Student: What is the target?

Tutor: It is a phosphatidylethanolamine/phosphatidyl-N-methylethanolamine N-methyltransferase. The site combines a helical face with a neighbouring loop, mixing hydrophobic side chains and arginines. All structures and outcomes here are a model's predictions, plausible but untested by experiment.

Student: The target sequence is: MKKPRLDDEVRFLRSWIEKPLHMGAVMPSGKLLARTMAHYVDVDSDAPVVELGPGTGAITSALIERGVDQKRLVLVEYNPGFCALLRDRYPQAKVVQGDAYRLRDTLWNVLSAPASAVVSGLPLVTKPMLTRLRLIRDAFTALAPGAPFVQFTYAVVPPIPKSLPGVSTEASERIWMNLPPARVWVYRKD

The starting minibinder, our first parent sequence, is: MDTEPDVRRVARRARRKIANGEYTPDDFKETVIQFEYLVLLDHPDATDAEVTEYVAALFRDYILAQ

Predicted structure:
Amino acid sequence: MKKPRLDDEVRFLRSWIEKPLHMGAVMPSGKLLARTMAHYVDVDSDAPVVELGPGTGAITSALIERGVDQKRLVLVEYNPGFCALLRDRYPQAKVVQGDAYRLRDTLWNVLSAPASAVVSGLPLVTKPMLTRLRLIRDAFTALAPGAPFVQFTYAVVPPIPKSLPGVSTEASERIWMNLPPARVWVYRKD
Amino acid sequence: MDTEPDVRRVARRARRKIANGEYTPDDFKETVIQFEYLVLLDHPDATDAEVTEYVAALFRDYILAQ
């Protein structure tokens, strides 16, 4: 019976190969990508860390592995199945079922303090530019001054332009060992 | 809070490139995105249509007006 599942995996992989930039399916972030994203998060703070679109929790696990106390984690997830999985896997984290693209409303009355980071696993490049701009605006409203919005992309261009007024931008090296290769973009309000 | 200094800065860069004959379609797209972000800061509840109207007004008032 082990072999029947191979057909489904091959169909999934073929679809991913054909449209890697448009893949909205849960393909877990690679360990190196997840660790790179976690690198930008301050582990010595008690402030909340918001994760957008954690899915199965690859980035979530990297945050904890790096030393972020699970009690700091606020996990914003739309899919009720993933919410149930995350609550089971990370019982000390706060799982908020909601639309990350309506972040102001979704985080209303949720945070005990301004967040020390917002870490996004969302496929931003598939969204209209105004949707992306609203997300980063709302992320900055939730963040403490100078704290980062951390986003990855498989695309060669940044998911949010580097030239936003009053916003500093930093990029990691491209992570070639990831499948597909990815880069982490870090945005800070000046 | 006050976005007008940033609006003026964005507009000044655009006007300089226009005057030099160096304003490309990519520069236009960049200016639009910069104005969109500034509009969203000033008008947190604006719809996409309202943002477009505000951005057009910024172009009219800060870039196209002499």
């Amino acid at each position: 019976m082990k072999k029947p599942r191979l057909d489904d995996e091959v169909r999934f992989l073929r679809s991913w190969i054909e449209k890697p930039l448009h893949m909205g399916a849960v393909m877990p972030s690679g360990k190196l990508l997840a660790r790179t994203m976690a690198h930008y998060v301050d582990v010595d703070s008690d402030a909340p860390v918001v994760e957008l679109g954690p899915g199965t929790g690859a980035i979530t696990s990297a945050l904890i592995e790096r030393g972020v106390d699970q009690k700091r984690l606020v996990l914003v997830e739309y899919n009720p199945g993933f919410c149930a999985l995350l609550r089971d896997r990370y019982p000390q984290a706060k799982v908020v079922q909601g639309d990350a693209y309506r972040l102001r409303d979704t985080l209303w009355n949720v945070l005990s303090a301004p967040a020390s980071a917002v870490v996004s696993g969302l496929p931003l490049v598939t969204k209209p530019m105004l949707t992306r701009l609203r997300l980063i605006r709302d992320a900055f409203t939730a963040l403490a001054p100078g704290a980062p919005f951390v986003q990855f992309t498989y695309a060669v261009v940044p998911p949010i332009p580097k030239s936003l007024p009053g916003v500093s931008t930093e990029a990691s090296e491209r992570i070639w060992m990831n499948l597909p290769p990815a880069r982490v973009w870090v945005y800070r309000k000046d | 809070m006050d976005t007008e200094p940033d609006v003026r800065r964005v507009a000044r860069r655009a006007r300089r490139k226009i005057a030099n004959g160096e304003y490309t379609p990519d520069d236009f797209k960049e200016t639009v995105i910069q104005f969109e972000y500034l509009v969203l800061l000033d008008h947190p509840d604006a719809t996409d249509a309202e943002v477009t109207e505000y951005v057009a007004a910024l172009f009219r008032d800060y870039i196209l007006a002499q």

What does mutating the binder's alanine 65 to asparagine do?

Tutor: Ala65, in helix 3, has no lasting contact with the target. The mutation is predicted to be deleterious, and the binding pose becomes uncertain. Contacts don't explain this, though asparagine suits helices less well than alanine.

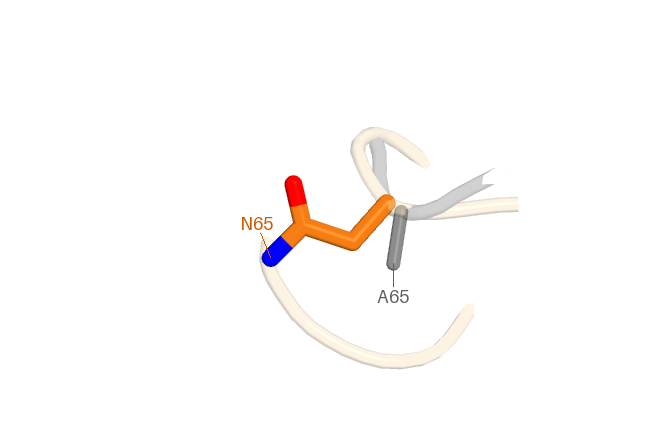
Alanine 65 to asparagine, overlaid on the earlier pose with no target residue nearby; close-ups show old side chains gray, new ones orange and target residues blue. Only one of the repeated predictions is pictured each time, with dashes for its possible hydrogen bonds; the discussion ignores those that don't recur across predictions.

Student: What about leucine 40 to tyrosine, histidine 43 to tryptophan and aspartate 48 to glutamine?

Tutor: Leu40, in helix 2, rests against the target's Leu133 and Arg134, and its backbone hydrogen-bonds to Arg137. His43, in a loop, grazes Arg137. Asp48, in helix 3, touches Leu130 and forms a salt bridge with Arg134. This variant comes out far behind in the prediction, with no reliable pose. Added bulk or the missing charge could be responsible.

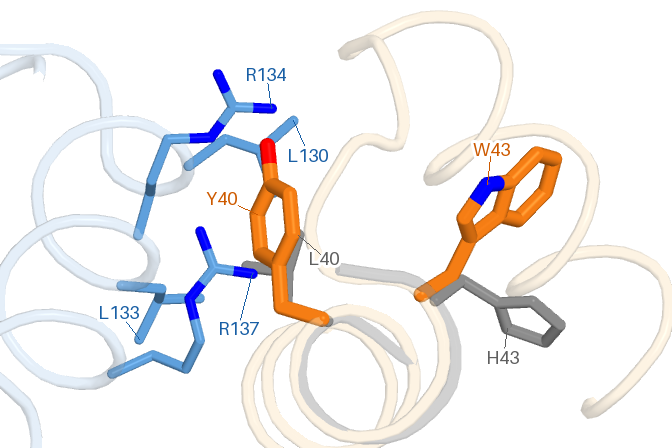
Leucine 40 to tyrosine and histidine 43 to tryptophan, beside target Leu130, Leu133, Arg134 and Arg137.

Student: And isoleucine 33 to valine, leucine 38 to methionine and leucine 40 to isoleucine?

Tutor: Along helix 2, Ile33 meets the target's Met129, Leu133 and Pro161, Leu38 meets Pro165, and Leu40 sits as described. The step is predicted to be neutral, so the parent sequence stays. Those contacts persist and Ile40 adds packing against Arg137, while the binder's Pro44 loses its backbone hydrogen bond to that arginine. Similar hydrophobic side chains seem tolerated.

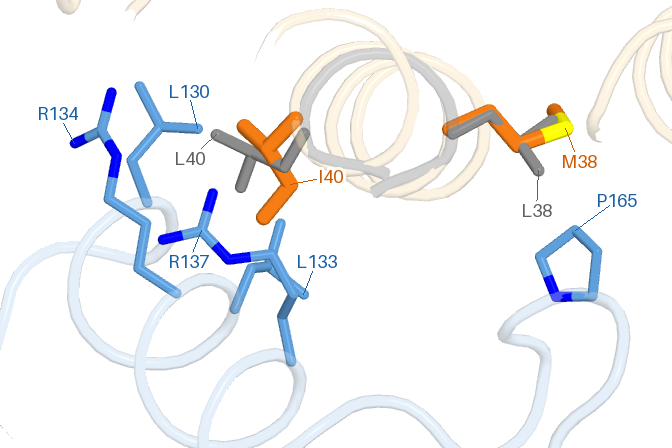
Leucine 40 to isoleucine and leucine 38 to methionine, with target Leu130, Leu133, Arg134, Arg137 and Pro165.

Student: Glutamine 34 to methionine with leucine 40 to phenylalanine?

Tutor: Gln34 lies against the target's Ser163 and Pro165 and hydrogen-bonds to the Ser163 backbone; Leu40 faces Leu133 and Arg134. The variant is expected to be a much weaker binder, and its placement is unclear. Both aromatic replacements at 40 fare badly, suggesting limited room, although neither comes alone.

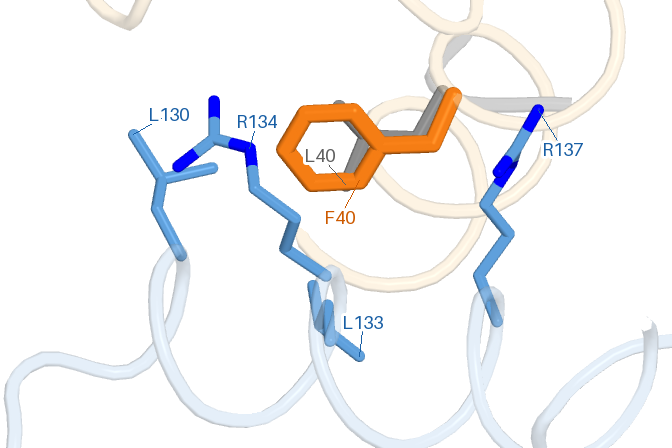
Leucine 40 to phenylalanine, near target Leu130, Leu133, Arg134 and Arg137.

Student: What happens with methionine 1 to serine?

Tutor: Met1, at the binder's tip, has no steady partner on the target. The mutation is predicted to be beneficial and enters the parent sequence. Ser1 has no partner either, so contacts leave the gain unexplained.

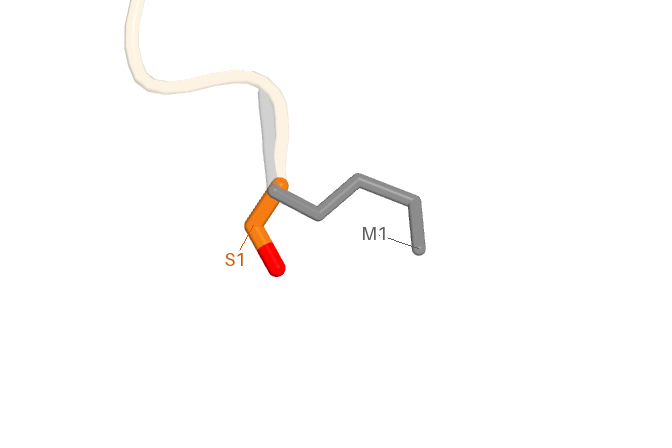
Methionine 1 to serine, with no target residue close enough to show.

Student: Asparagine 20 to alanine?

Tutor: Asn20, in helix 1, is off the interface. This one comes out behind in the prediction. Ala20 is off it too, but the binder's Gln34 stops packing against Ser163 and its Val51 leaves Leu130, hinting at an indirect shift.

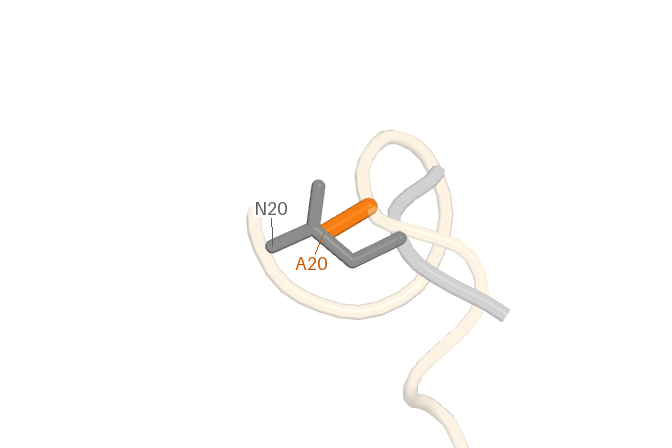
Asparagine 20 to alanine, with no target residue nearby.

Student: How about tyrosine 37 to alanine and alanine 46 to serine?

Tutor: Tyr37, in helix 2, nestles against the target's Leu133, Leu164 and Val167, while the backbone of loop residue Ala46 hydrogen-bonds to Arg134. The pair is predicted to be strongly deleterious. Ser46 keeps that bond, but Ala37 only brushes the two leucines. Losing the ring's hydrophobic burial is the likelier cause.

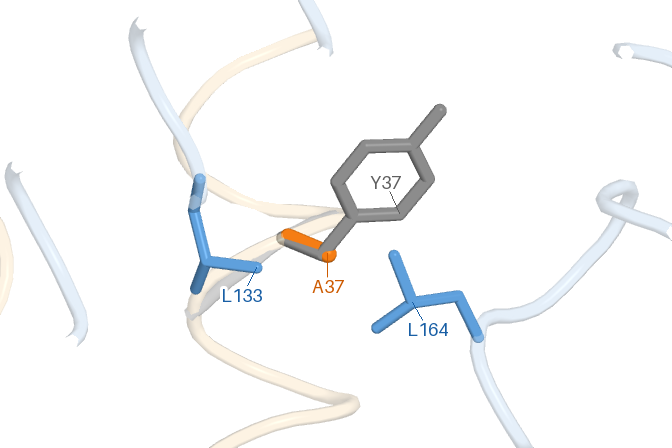
Tyrosine 37 to alanine, with the earlier binder overlaid on the new pose beside target Leu133 and Leu164.

Student: Glutamate 36 to glutamine and glutamate 53 to glutamine?

Tutor: Glu36, in helix 2, leans on the target's Leu130; Glu53, in helix 3, makes no steady contact. The variant is expected to be a stronger binder and becomes the parent sequence. Gln36 keeps Leu130, Gln53 stays free, and the binder's Val51 loses contact with Leu130. An uncharged side chain may suit that leucine better, but either mutation could contribute.

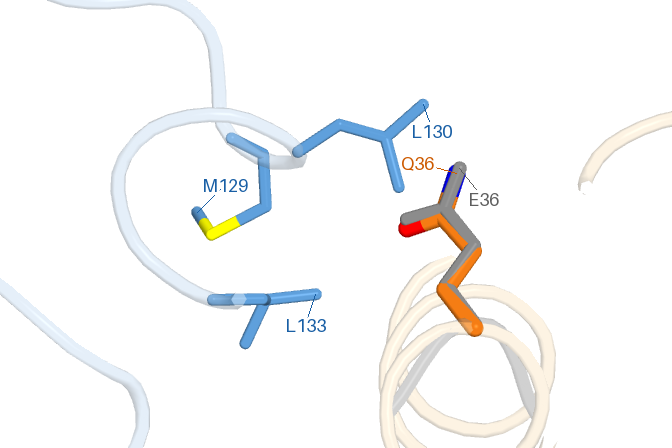
Glutamate 36 to glutamine, near target Met129, Leu130 and Leu133.

Student: What of proline 5 to lysine with tyrosine 23 to phenylalanine?

Tutor: Neither Pro5, in helix 1, nor Tyr23, in a loop, engages the target. In the prediction, the pair comes out far behind. Neither replacement engages it either, so contacts offer no reason.

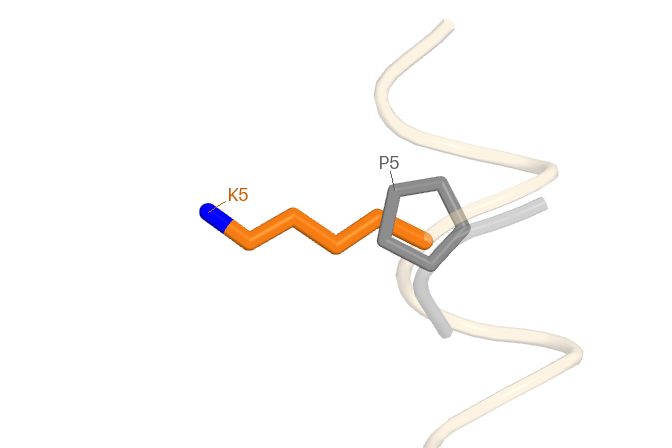
Proline 5 to lysine, with no target residue in range.

Student: Valine 32 to threonine and threonine 52 to asparagine?

Tutor: Val32, in helix 2, and Thr52, in helix 3, lack steady target contacts. The step is predicted to be beneficial, and both mutations carry forward. Thr32 remains clear of the target and Asn52 just skims its Leu130, too little for a firm explanation.

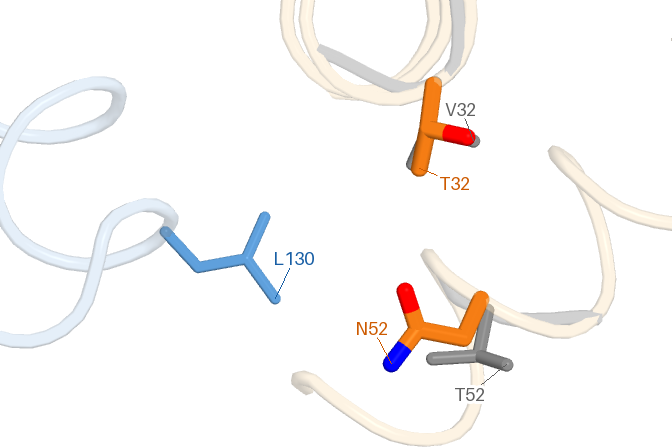
Threonine 52 to asparagine and valine 32 to threonine, with target Leu130.

Student: And proline 5 to lysine alone?

Tutor: Pro5 still sits off the interface. The mutant is expected to be a far weaker binder. Lys5 makes no lasting contact, yet this mutation suffices for a large loss. Perhaps proline's rigidity helps shape the start of helix 1.

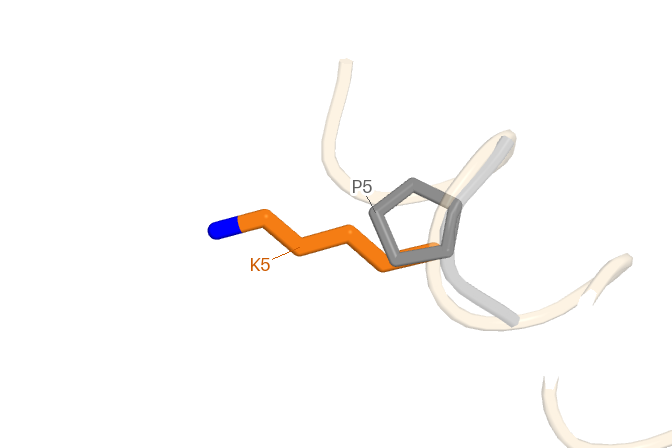
Proline 5 to lysine, without any target residue nearby.

Student: Leucine 38 to tyrosine and asparagine 52 to isoleucine?

Tutor: Leu38 rests on the target's Pro165, and Asn52 skims Leu130. Together the mutations are predicted to be highly deleterious. Tyr38 keeps Pro165, but the binder's Gln34 loses it; Ile52 leaves Leu130, and Leu40 gains packing against Arg137. The larger ring may disturb the fit at the target's loop, though Ile52 could share the blame.

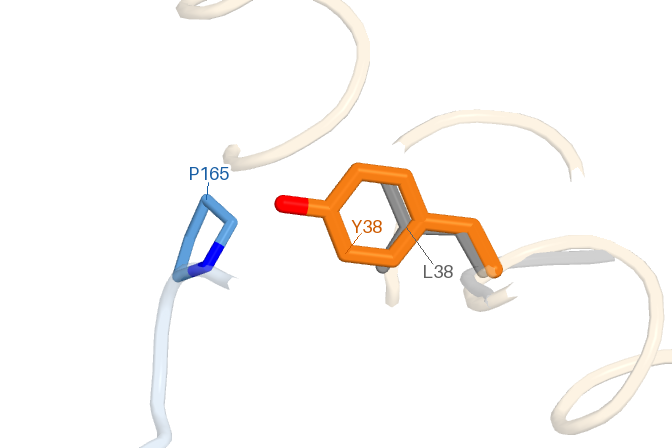
Leucine 38 to tyrosine, beside target Pro165.

Student: What about threonine 32 to valine, glutamine 36 to glutamate and asparagine 52 to threonine?

Tutor: Thr32 has no target partner, Gln36 lies against Leu130, and Asn52 grazes it. Restoring these starting residues comes out behind in the prediction. Glu36 still meets Leu130, while Val32 and Thr52 make no steady contact. That fits a preference for no charge at 36, without proving it.

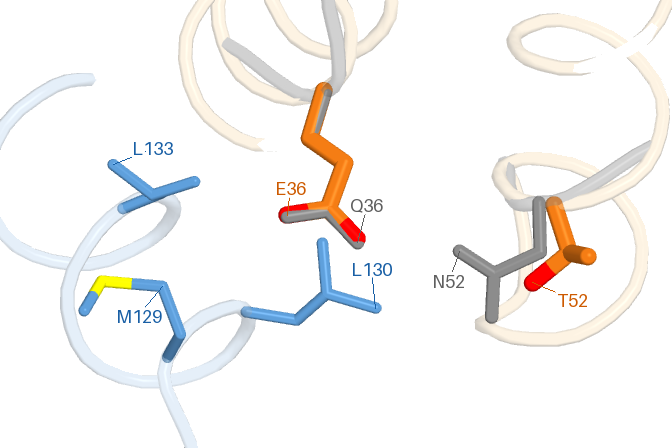
Glutamine 36 to glutamate and asparagine 52 to threonine, with target Met129, Leu130 and Leu133.

Student: Isoleucine 33 to tryptophan, glutamine 34 to leucine and leucine 41 to tryptophan?

Tutor: All sit in helix 2. Ile33 touches the target's Met129, Leu133 and Pro161, Gln34 touches Pro165 and bonds to the Ser163 backbone, and Leu41 meets Arg137. The trio is expected to make a stronger binder and joins the parent sequence. Trp33 keeps Met129 and Pro161, Leu34 trades its old contacts for packing against Ser163 and Leu164, and Trp41 spans Arg137, Phe140 and Lys189.

Elsewhere in the binder, Tyr37 swaps Val167 for Pro165, Leu40 adds packing against Leu130 and Arg137, Glu30 stops packing against Ser163, and Pro44 loses its bond to Arg137. Broader hydrophobic coverage plausibly helps, and tryptophan suits aromatic and cationic neighbours, but no single mutation can take the credit.

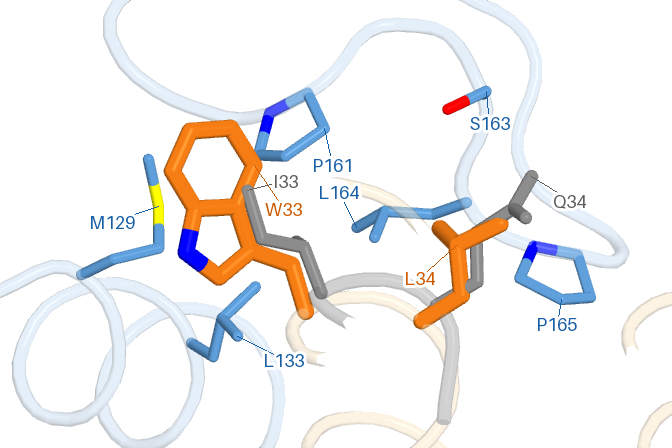
Isoleucine 33 to tryptophan and glutamine 34 to leucine, with target Met129, Leu133, Pro161, Ser163, Leu164 and Pro165.

Student: Proline 44 to alanine and aspartate 48 to histidine?

Tutor: Pro44's backbone now hydrogen-bonds to the target's Arg104, while Asp48 touches Leu130 and pairs with Arg134. The prediction puts this variant behind. Ala44's backbone bonds to Arg137 instead, and His48 keeps Leu130 but loses the salt bridge. The missing negative charge or a looser loop could explain it.

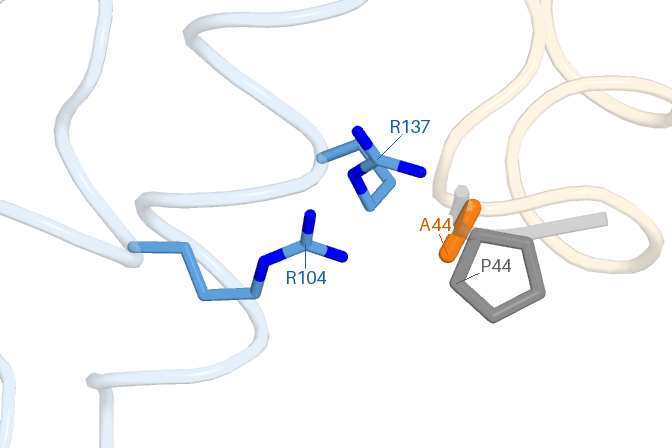
Proline 44 to alanine, with target Arg104 and Arg137.

Student: Aspartate 6 to isoleucine, glutamate 30 to asparagine and tryptophan 41 to tyrosine?

Tutor: Asp6, in helix 1, touches the target's Pro165; Glu30, in helix 2, hydrogen-bonds to Ser163; Trp41 covers Arg137, Phe140 and Lys189. This step is predicted to be severely deleterious, leaving no dependable pose. Three interface residues change together, so the cause is unresolved.

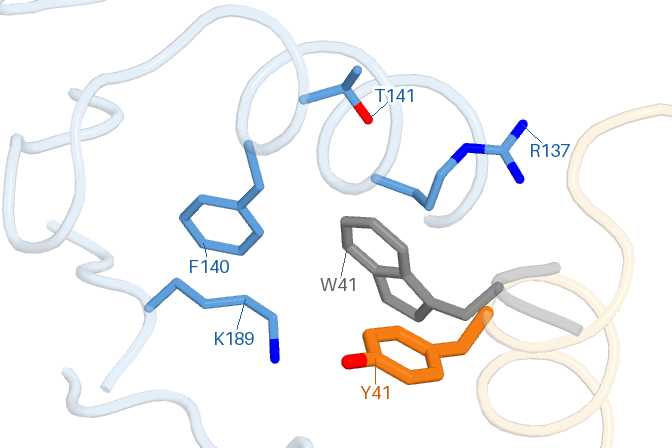
Tryptophan 41 to tyrosine, near target Arg137, Phe140, Thr141 and Lys189.

Student: Which design is best overall?

Tutor: The one carrying Ser1, Thr32, Trp33, Leu34, Gln36, Trp41, Asn52 and Gln53. It is expected to be a much stronger binder than the start, with a confidently modelled interface.

Its sequence is: SDTEPDVRRVARRARRKIANGEYTPDDFKETTWLFQYLVLWDHPDATDAEVNQYVAALFRDYILAQ

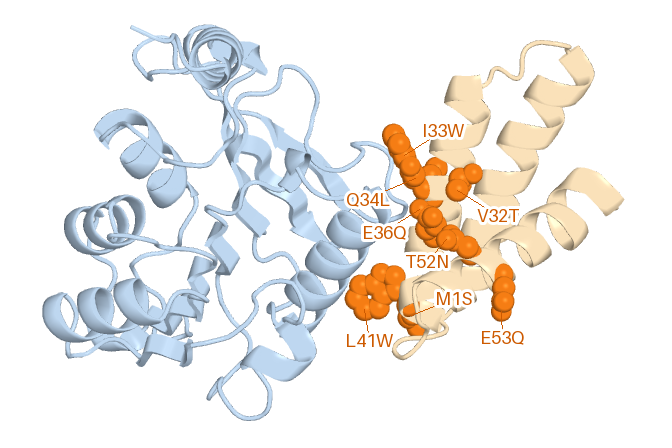
The final complex, with the target pale blue, the binder pale orange and side chains that differ from the start as orange spheres.

Student: So what does this target want from a binder?

Tutor: The predictions favor a largely hydrophobic face on helix 2. Tyr37 covers the target's Leu133, Leu164 and Pro165, with medium, nonaromatic side chains at 38 and 40. As a set, Trp33 meets Met129 and Pro161, Leu34 meets the target's loop, and Trp41 reaches Arg137, Phe140 and Lys189. Uncharged Gln36 appears to suit Leu130. Around this face, the binder's Glu30 bonds to Ser163, and its Asp45 and Asp48 pair with Arg104 and Arg134.

The predictions disfavor lysine at 5 and asparagine at 65, although both positions lie off the interface. Less certainly, because these mutations come in groups, they argue against shrinking Tyr37, placing rings at 38 or 40, or removing Asp48's charge.